The target is a DUF1311 domain-containing protein from Pseudoduganella.

Target sequence: MRMNAVSILLCTFHLSGLCSSAHLPRDVSAYVENAEACEHFGGEYDSELPFDQKREIENGIRKYCSAANRQLSMLRKKYRRDPAMLAVINRHANEAVTDYR

Starting nanobody, numbered sequentially along the chain: QVQLQESGGGLVQAGGSLRLSCAASGSIARILQVGWYRQAPGKLRELVAAITSRDRTDYADSVKGRFTISRDNAKNTVYLQMNSLKAEDTAVYYCNAKTVRGSRPGSYWGQGTQVTVSS

A model of the two together, with the target as the first chain:
């Protein structure tokens, strides 16, 4: 993982000793990391932030939400006959991922 | 494009409880996170609690165990249940919604509701 902050974010869930992404196929876990990063950056934005910080957040949204959006389409097709895996995939499909454009 | 209406503020004795409501309207399909912030006189506005559209929650250390954020999707309303209130909780409480539409993030604020905790 090159994005240590994203890995830390995945394991900082206060209620979860269950980082379930550790048992996922590599393609699903990569999608989950991107979807979680997308959610993180979308939640960090405020119009009153300094310009450089706003730009960093916007760049993160562009990078991670777009990646997760493309992965979502491919994963729904690949795992269409695996209900347990589809549940994981869909659980991480937030609005910024599904409606990315 | 998102409108937020807070309610439920008021005067309460220390140790008491209040529930704040934040009703959202407008382009609400894109809301990724709703948060409660507060600002006391002479202090910076601070995050109190936030809830994501996937029901992940986060709390400021000063309110953990006393405050609970929750969401009712049928009513497009987010609640802040505030228990065991202390004088230091006195502030204007603001609701905030974070959106992302395509690559464009947004942040929308309500007008605030006063919470006053008396001894």
């Amino acid at each position: 993982m090159r994005m240590n902050a994203v890995s830390i974010l995945l394991c900082t869930f206060h209620l979860s000793g269950l980082c379930s992404s550790a048992h996922l196929p590599r393609d699903v876990s990569a999608y989950v990391e991107n979807a979680e990063a997308c959610e993180h950056f979308g939640g960090e934005y405020d119009s009153e932030l300094p310009f450089d910080q706003k730009r960093e957040i916007e760049n993160g949204i562009r990078k991670y939400c777009s990646a997760a959006n493309r992965q979502l389409s491919m994963l729904r097709k690949k795992y269409r006959r695996d209900p347990a895996m589809l549940a994981v995939i869909n659980r991480h499909a937030n609005e910024a991922v599904t409606d990315y454009r | 494009q998102v409108q937020l209406q807070e309610s439920g503020g008021g005067l309460v004795q220390a140790g008491g409880s209040l529930r704040l409501s934040c009703a959202a309207s407008g382009s609400i399909a894109r809301i990724l996170q709703v948060g409660w912030y507060r600002q006391a006189p002479g202090k910076l506005r601070e995050l109190v609690a936030a809830i994501t559209s996937r029901d992940r929650t986060d709390y400021a250390d000063s309110v953990k165990g006393r405050f609970t954020i929750s969401r009712d999707n049928a009513k497009n309303t987010v609640y802040l249940q505030m228990n065991s209130l202390k004088a230091e909780d006195t502030a204007v409480y603001y609701c905030n919604a974070k959106t992302v539409r395509g690559s464009r993030p947004g942040s929308y604020w309500g007008q605030g509701t006063q919470v006053t905790v008396s001894s």

All structures here are computer models, and every effect on binding is predicted from them rather than measured.

Problem 1. Evaluate Ser103Gly + Gly106Pro against the template (the best design so far): a predicted better binder, worse binder, or equivalent?

Solution. A far worse binder, by prediction. In CDR3, Ser103 rests against target Tyr100, whereas glycine only grazes target Ile61. Pro106 makes no lasting contact. Binder Arg30 and Lys98 also lose their salt bridges to target Asp99 and Asp46, suggesting that the altered backbone flexibility unsettles more than the swapped sites.

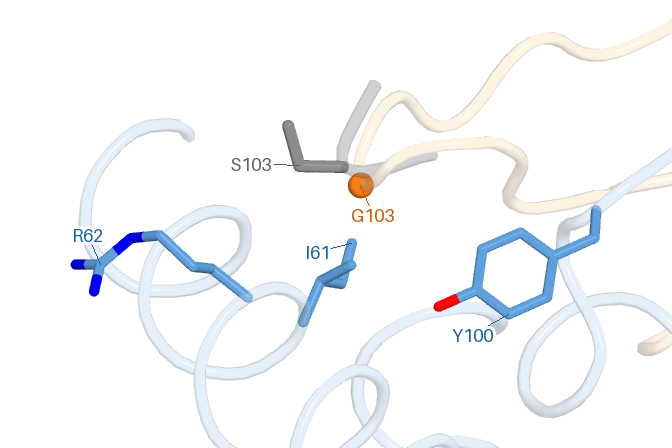
Ser103Gly near target Ile61, Arg62 and Tyr100, with the old side chain gray, the new one orange and target residues blue. Throughout, dashed lines are the polar contacts of just the one model drawn; only those that persist from model to model count as bonds in the text.

Problem 2. Would the Arg30Pro + Gly106Leu variant be predicted to bind better or worse than the template?

Solution. Much worse, in the model. Proline in CDR1 leans on target Glu95 but cannot replace arginine's salt bridge to target Asp99. Leu106 finds no stable partner, and binder Lys98 again lets go of target Asp46. A new hydrogen bond from binder Arg54 to target His92 apparently cannot compensate.

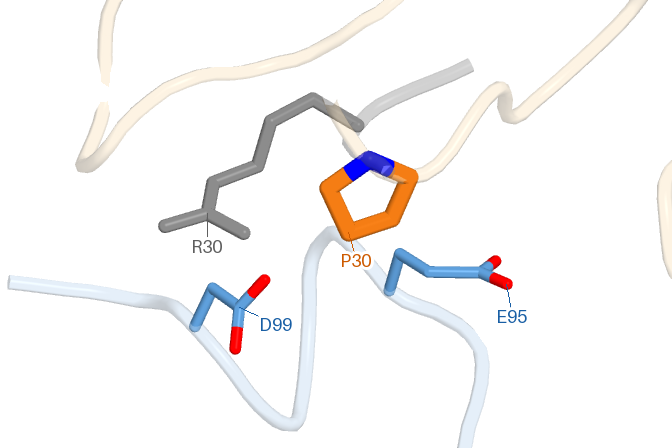
Arg30Pro beside target Glu95 and Asp99.

Problem 3. Does Arg54Gly + Ser103Ala + Ser107Arg reduce predicted affinity?

Solution. Yes, predicted affinity falls sharply. In the template, CDR2's Arg54 pairs with target Glu39 and lies against His92, which glycine has no side chain to do. Ser107, nestled against target Tyr45 and Asp46, becomes much bulkier. The variant has no reliable placement, so its new contacts are unknown.

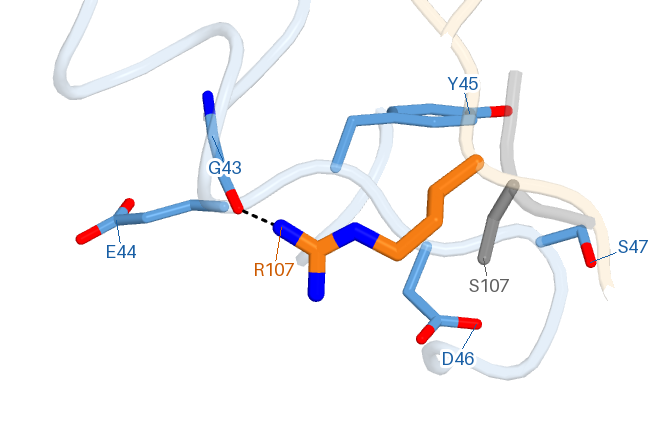
Ser107Arg beside the target stretch from Gly43 to Ser47.

Problem 4. Which better describes Arg30Lys + Arg54Tyr + Ser103Ile in the model: a stronger binder than the template, or a weaker one?

Solution. A much weaker one is predicted, with no trustworthy pose. Lysine keeps the charge facing target Asp99 but lacks arginine's forked tip. Tyr54 cannot form a salt bridge with target Glu39, and Ile103 adds branching where serine meets target Tyr100. Any of these could contribute.

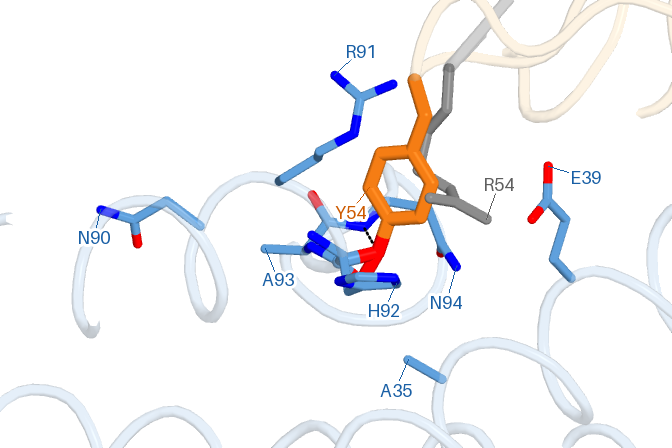
Arg54Tyr among target Ala35, Glu39, Arg91 and His92.

Problem 5. What would you expect from Arg56Gly + Val100Phe + Pro105Asp?

Solution. Expect far weaker binding; the model cannot settle on a complex. Arg56 in CDR2 gives up a salt bridge to target Glu39. Binder Val100 and Pro105 both cover target Ile61, where a phenyl ring may be too large and an aspartate too polar, especially with target Glu58 nearby.

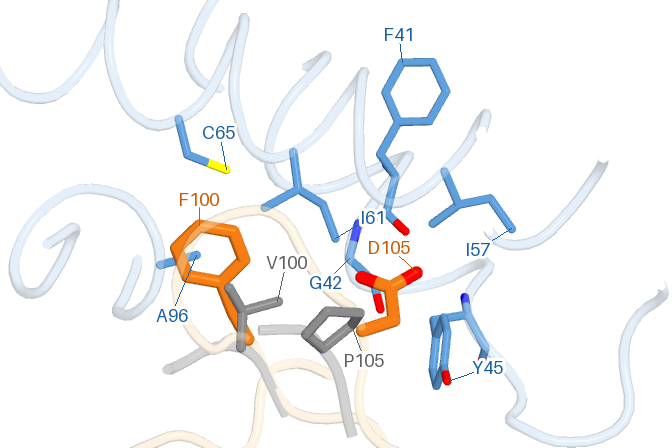
Val100Phe + Pro105Asp, laid onto the template's pose, near target Gly42, Tyr45, Ile61 and Ala96.

Problem 6. Rate Leu32Gln + Arg54Thr + Gly106Gln as positive, negative, or null for predicted affinity.

Solution. Strongly negative, most likely. Leu32 in CDR1 sits against target Gly42 and Asn94, where glutamine's amide might be buried without a partner. Threonine is uncharged and perhaps too short to cover target Glu39 and His92 as Arg54 does. The docking is too uncertain to check either idea.

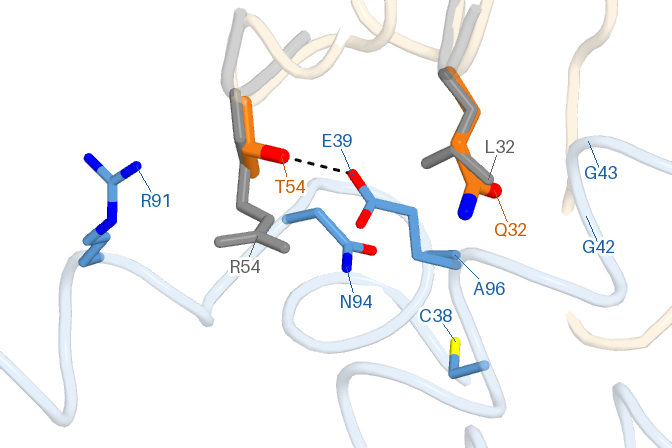
Leu32Gln + Arg54Thr near target Glu39, Gly42, Arg91 and Asn94.

Problem 7. Evaluate Ala29Ser + Gly102Glu: a predicted better binder, worse binder, or equivalent?

Solution. A far worse binder is predicted, without a dependable pose. Binder Ala29 only brushes target Glu95, and Gly102 only skims target Asp99, Tyr100 and Arg101, so lost contacts explain little. Glutamate may be repelled by Asp99, or the loop may need glycine's flexibility.

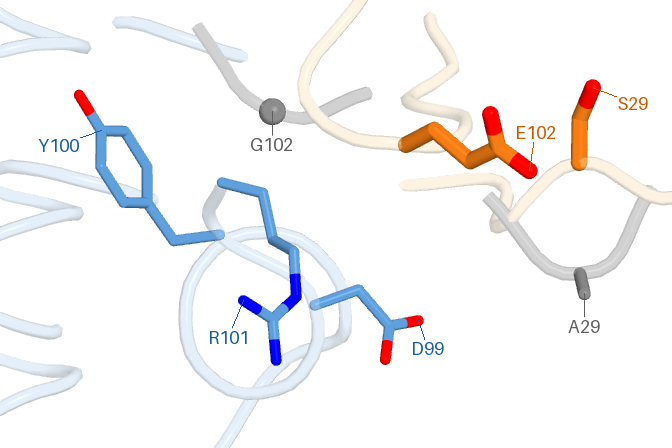
Gly102Glu + Ala29Ser, laid onto the template's pose, with target Asp99, Tyr100 and Arg101.

Problem 8. Would Leu32Lys + Thr52Asn + Ser107Thr be predicted to bind better or worse than the template?

Solution. Far worse, and the model finds no convincing arrangement. Lysine brings charge to leucine's place against target Gly42 and Asn94, possibly at a cost in shedding water. The other swaps reshape small residues that touch target Glu39 (binder Thr52) and target Tyr45 and Asp46 (binder Ser107).

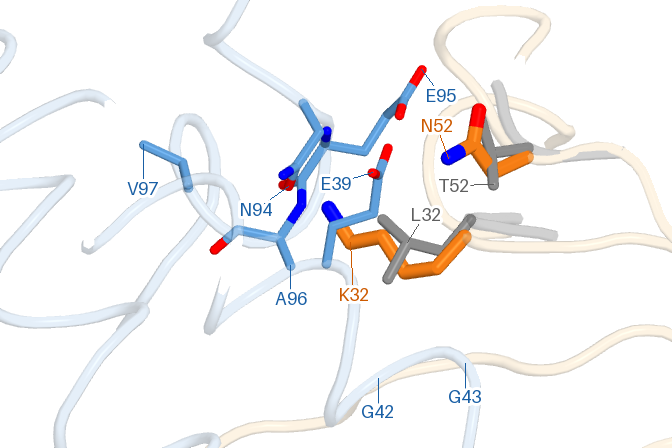
Leu32Lys + Thr52Asn, laid onto the template's pose, near target Glu39, Gly42 and Asn94.

Problem 9. Does Ala29Ile + Val100Tyr + Gly106Thr reduce predicted affinity?

Solution. Yes, it appears to drop steeply, and the pose is unresolved. All three swaps add bulk. Binder positions 29 and 106 hardly meet the target, but Val100 fits against target Ile61 and Ala96. As with phenylalanine in round 5, a ring may overfill that space.

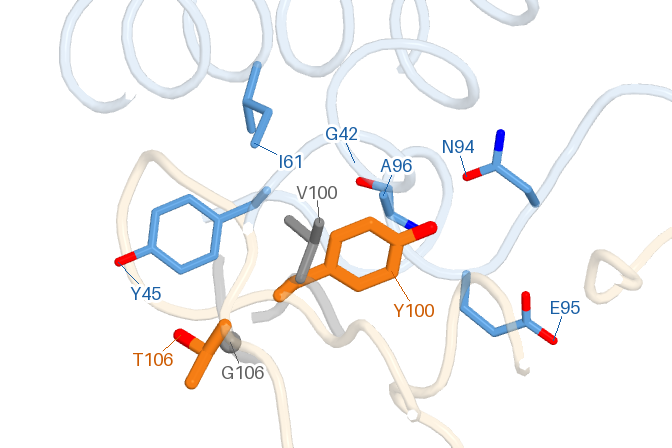
Val100Tyr + Gly106Thr, laid onto the template's pose, near target Gly42, Tyr45, Ile61 and Ala96.

Problem 10. Which better describes Arg30Tyr + Asp58Asn + Pro105Ser in the model: a stronger binder, or a weaker one?

Solution. A much weaker one, with no credible modelled complex. Tyrosine removes the charge that pairs with target Asp99. Serine offers less nonpolar surface than Pro105 to target Tyr45, Glu58 and Ile61, and may loosen the loop. Binder Asp58 has no regular contact to lose.

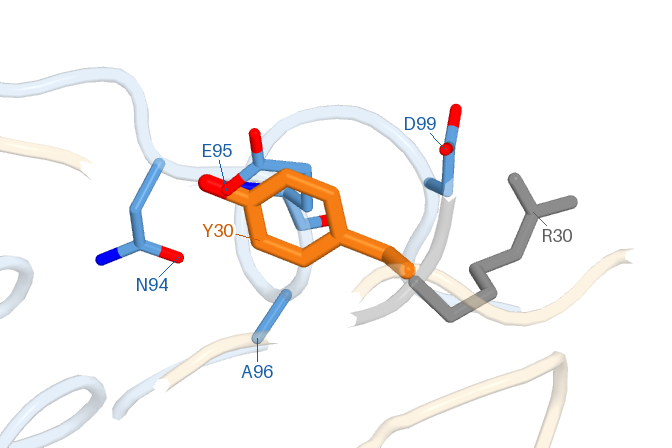
Arg30Tyr, laid onto the template's pose, near target Asn94, Glu95 and Asp99.

Problem 11. What would you expect from Arg56Trp + Ser103Glu + Pro105Gly?

Solution. Expect much weaker binding, likely. The variant cannot be placed with confidence, so only the chemistry can guide us. Tryptophan forfeits Arg56's salt bridge with target Glu39, Glu103 brings negative charge toward a largely acidic surface, and glycine removes the proline ring that lies on target Tyr45 and Ile61.

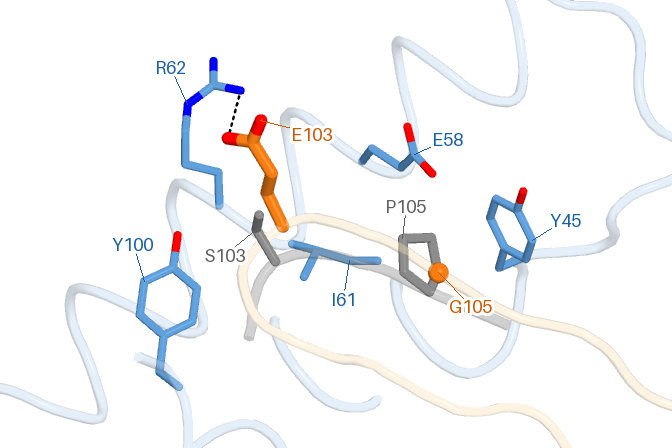
Ser103Glu + Pro105Gly near target Tyr45, Glu58, Ile61, Arg62 and Tyr100.

Problem 12. Rate Gln33Arg + Lys98Arg + Ser103Arg as positive, negative, or null for predicted affinity.

Solution. Positive, most likely, and this variant becomes the template. Gln33's hydrogen bond to the backbone of target Gly43 gives way to arginine packing there and a salt bridge with target Glu44. Arg98 keeps lysine's hold on target Tyr45 and Asp46 and adds a hydrogen bond to the Gly43 backbone. Arg103 still lies against target Tyr100 and now bonds to the backbone of target Arg101, though it approaches the like charge of target Arg62.

Elsewhere, binder Arg101 gains a salt bridge to target Glu95, while binder Arg30 and Ser107 lose some packing. Arginine's charge and multiple hydrogen-bond donors plausibly suit this surface, but no single swap can be credited.

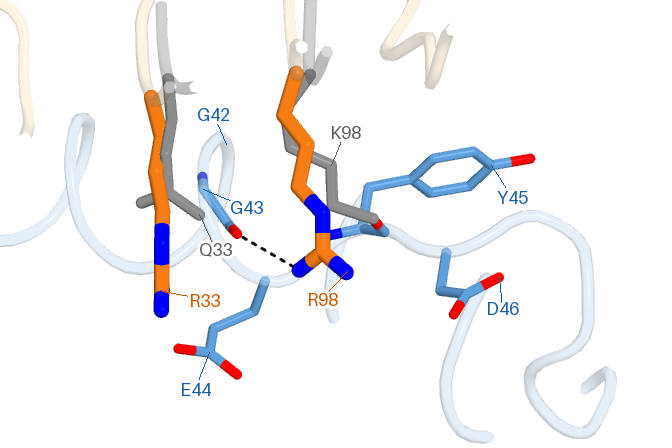
Lys98Arg + Gln33Arg along target Gly42 to Asp46.

Problem 13. Evaluate Arg54Met + Gly106Ser + Ser107Gln: a predicted better binder, worse binder, or equivalent?

Solution. A better binder, by prediction, and all three swaps carry forward. Arg54 pairs with target Glu36 and Glu39 but sits near the positive target Arg91. Neutral methionine packs against Glu39, Arg91 and His92, and its backbone bonds to Glu39. Relief of repulsion may help, although glycine, tyrosine and threonine here appeared in poor variants, so a long, flexible chain may matter too.

Gln107 reaches farther than serine, hydrogen bonding to target Asp46 and Ser47. Ser106, like glycine, only grazes target Tyr45. Binder Ser53 also gains a hydrogen bond to target Glu39.

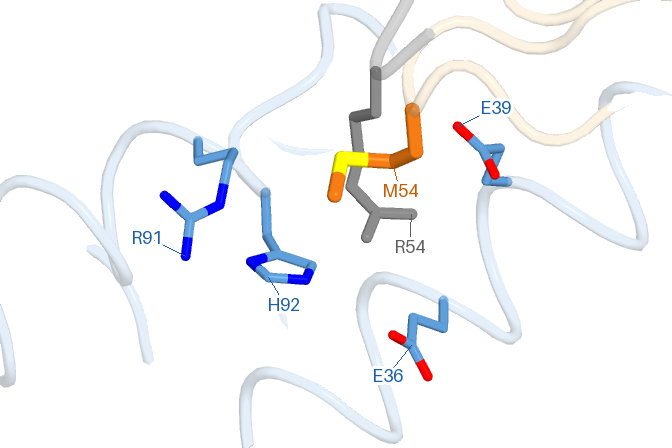
Arg54Met among target Glu36, Glu39, Arg91 and His92.

Problem 14. Would Leu32Tyr + Thr52Tyr + Arg103Gly be predicted to bind better or worse than the template?

Solution. Far worse, with no reliable pose. Binder Leu32 and Thr52 both border target Glu39, and two rings may crowd that helix. Glycine also removes the Arg103 side chain that extends to target Tyr100 and Arg101.

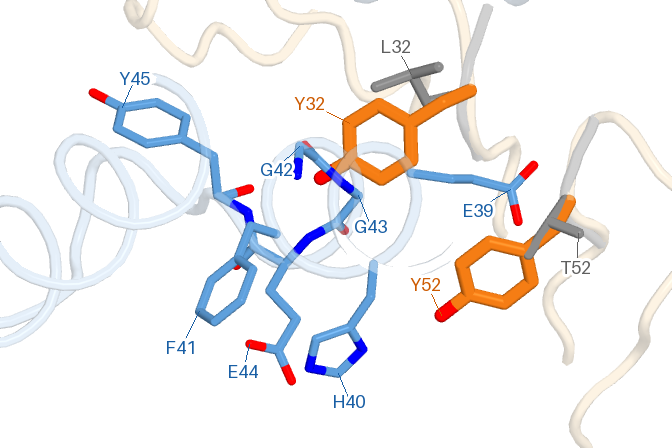
Leu32Tyr + Thr52Tyr, laid onto the template's pose, beside target Glu39 to Tyr45.

Problem 15. Does Arg98Lys + Gly102Pro reduce predicted affinity?

Solution. Yes, it seems to decrease greatly. Lys98 still bonds to the backbone of target Tyr45 but loses the Gly43 hydrogen bond, the Tyr45 packing and the Asp46 salt bridge. Lysine reaches Asp46 in the starting design, so Pro102, itself only marginally in contact, may be distorting CDR3. A new salt bridge between binder Arg101 and target Asp99 does not rescue the variant.

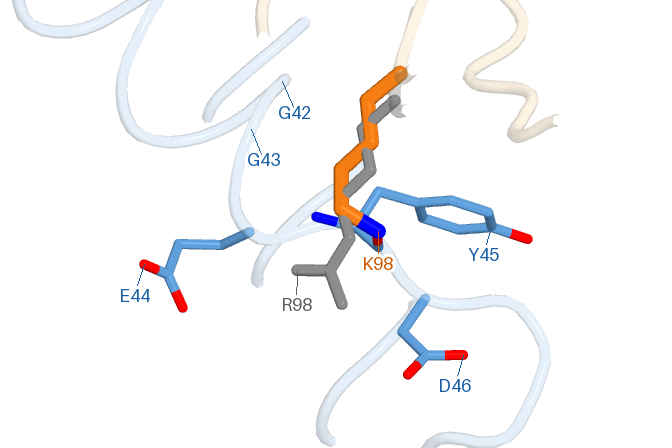
Arg98Lys beside target Gly43, Tyr45 and Asp46.

Problem 16. Which better describes Arg101Tyr + Pro105Ala + Ser106Ala in the model: a stronger binder, or a weaker one?

Solution. A much weaker one is predicted. Ala105 retains target Tyr45 but loses proline's packing with target Glu58 and Ile61, the most visible cost. Binder positions 101 and 106 touch the target faintly at most, before or after, although losing Arg101's charge could matter at a distance.

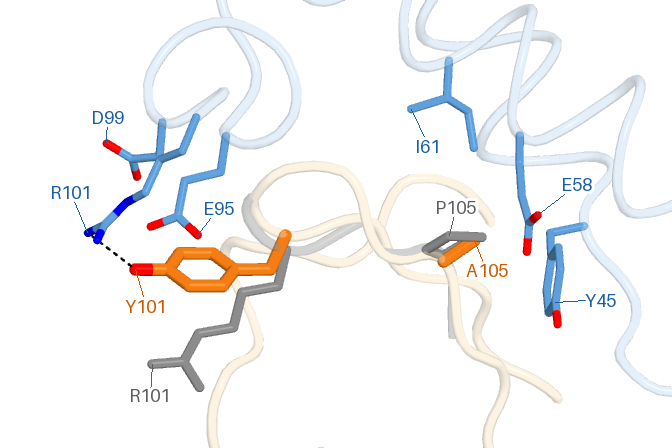
Pro105Ala + Arg101Tyr near target Tyr45, Glu58, Ile61, Glu95 and Asp99.

Problem 17. What would you expect from Val100Asn + Arg103Asp?

Solution. Expect far weaker binding, probably; no clear pose emerges. Asparagine is close to valine in size but polar, a doubtful match for target Gly42, Ile61 and Ala96. Asp103 reverses the charge and shortens the reach toward target Tyr100 and Arg101. Any attraction to target Arg62 seems insufficient.

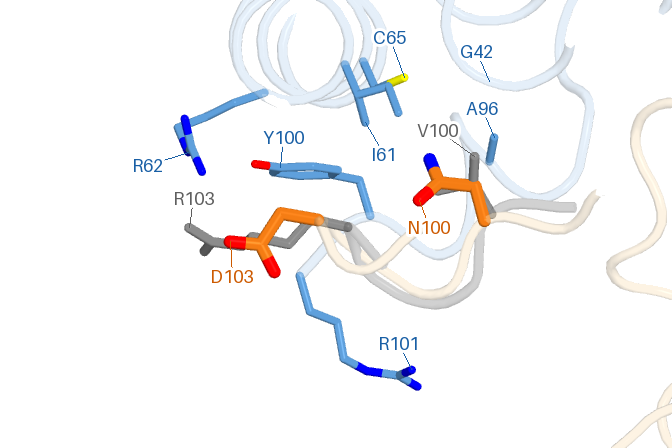
Val100Asn + Arg103Asp near target Ile61, Arg62, Ala96 and Tyr100.

Problem 18. Rate Leu32Val + Thr99Arg as positive, negative, or null for predicted affinity.

Solution. Positive, most likely, and both swaps enter the template. Binder Thr99 has no persistent contact, whereas arginine lies along target Glu95 and forms a salt bridge with it. Val32 keeps target Glu39 and Gly42 but releases Asn94 and Ala96. Binder Arg30 now packs against Asn94 and makes a backbone-to-backbone hydrogen bond with Glu95, perhaps using room the smaller valine leaves.

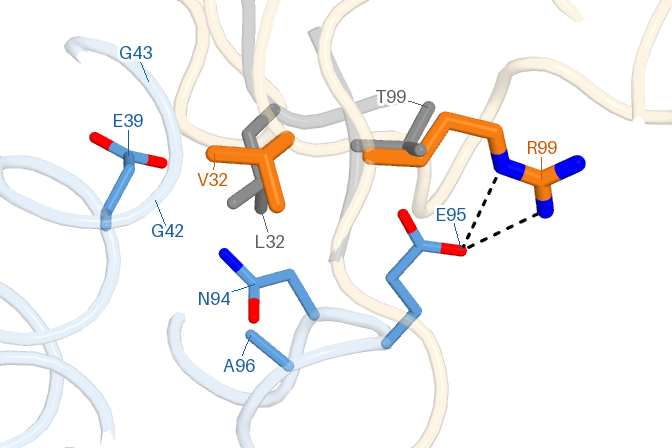
Leu32Val + Thr99Arg near target Glu39, Gly42, Asn94 and Glu95.

Problem 19. Evaluate Ser53Asn + Arg99Thr + Arg101His: a predicted better binder, worse binder, or equivalent?

Solution. A worse binder, by prediction, so the template stays. Ser53 in CDR2 hydrogen bonds to target Glu39 and Asn94, while asparagine holds only Glu39, through its own backbone. Thr99 surrenders the Glu95 salt bridge, and binder Arg30 loses its packing on target Asn94 and Glu95. His101 remains peripheral. This supports a role for Arg99 without isolating it.

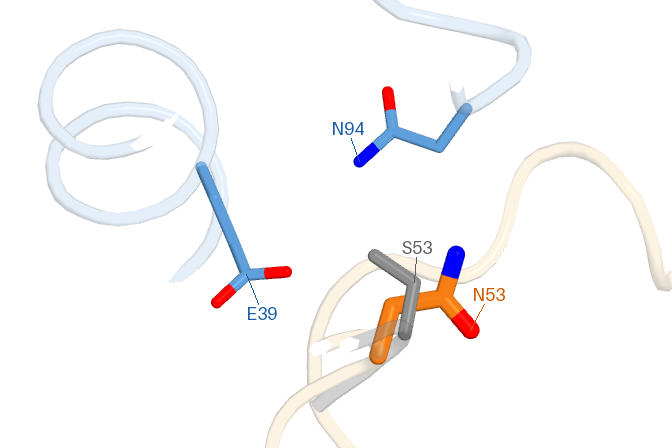
Ser53Asn beside target Glu39 and Asn94.

The best design comes from round 18 and carries Leu32Val + Gln33Arg + Arg54Met + Lys98Arg + Thr99Arg + Ser103Arg + Gly106Ser + Ser107Gln. It has a confidently modelled interface and is predicted to bind far better than the starting nanobody.

Final sequence: QVQLQESGGGLVQAGGSLRLSCAASGSIARIVRVGWYRQAPGKLRELVAAITSMDRTDYADSVKGRFTISRDNAKNTVYLQMNSLKAEDTAVYYCNARRVRGRRPSQYWGQGTQVTVSS

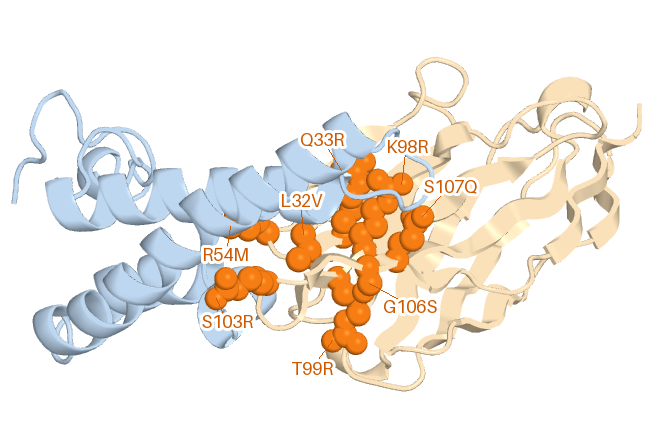
The whole final complex, with the target pale blue, the binder pale orange and side chains that differ from the start as orange spheres.

The predictions favor arginines facing the target's acidic residues: binder Arg30 with Asp99, Arg56 with Glu36 and Glu39, Arg98 with Asp46 and the neighboring backbone, and Arg99 with Glu95. Binder Arg33 packs on target Gly43, though its Glu44 salt bridge does not persist, and Arg103 reaches target Tyr100. Near target Arg91, a neutral, flexible Met54 is favored.

They also favor compact nonpolar side chains in the close-fitting sites: binder Val32 over target Gly42, and Val100 and Pro105 over target Ile61. Hydrogen bonds come from small hydroxyl residues at binder positions 52 and 53, facing target Glu39, and from the longer Gln107, facing target Asp46 and Ser47.

Because every swap is tested in company, the cautions are inferences. The predictions argue against rings or polar side chains at binder positions 32 and 100, acidic residues at 102, 103 and 105, replacing Arg30, Arg56, Gly102 or Pro105, and proline or bulky side chains at 106.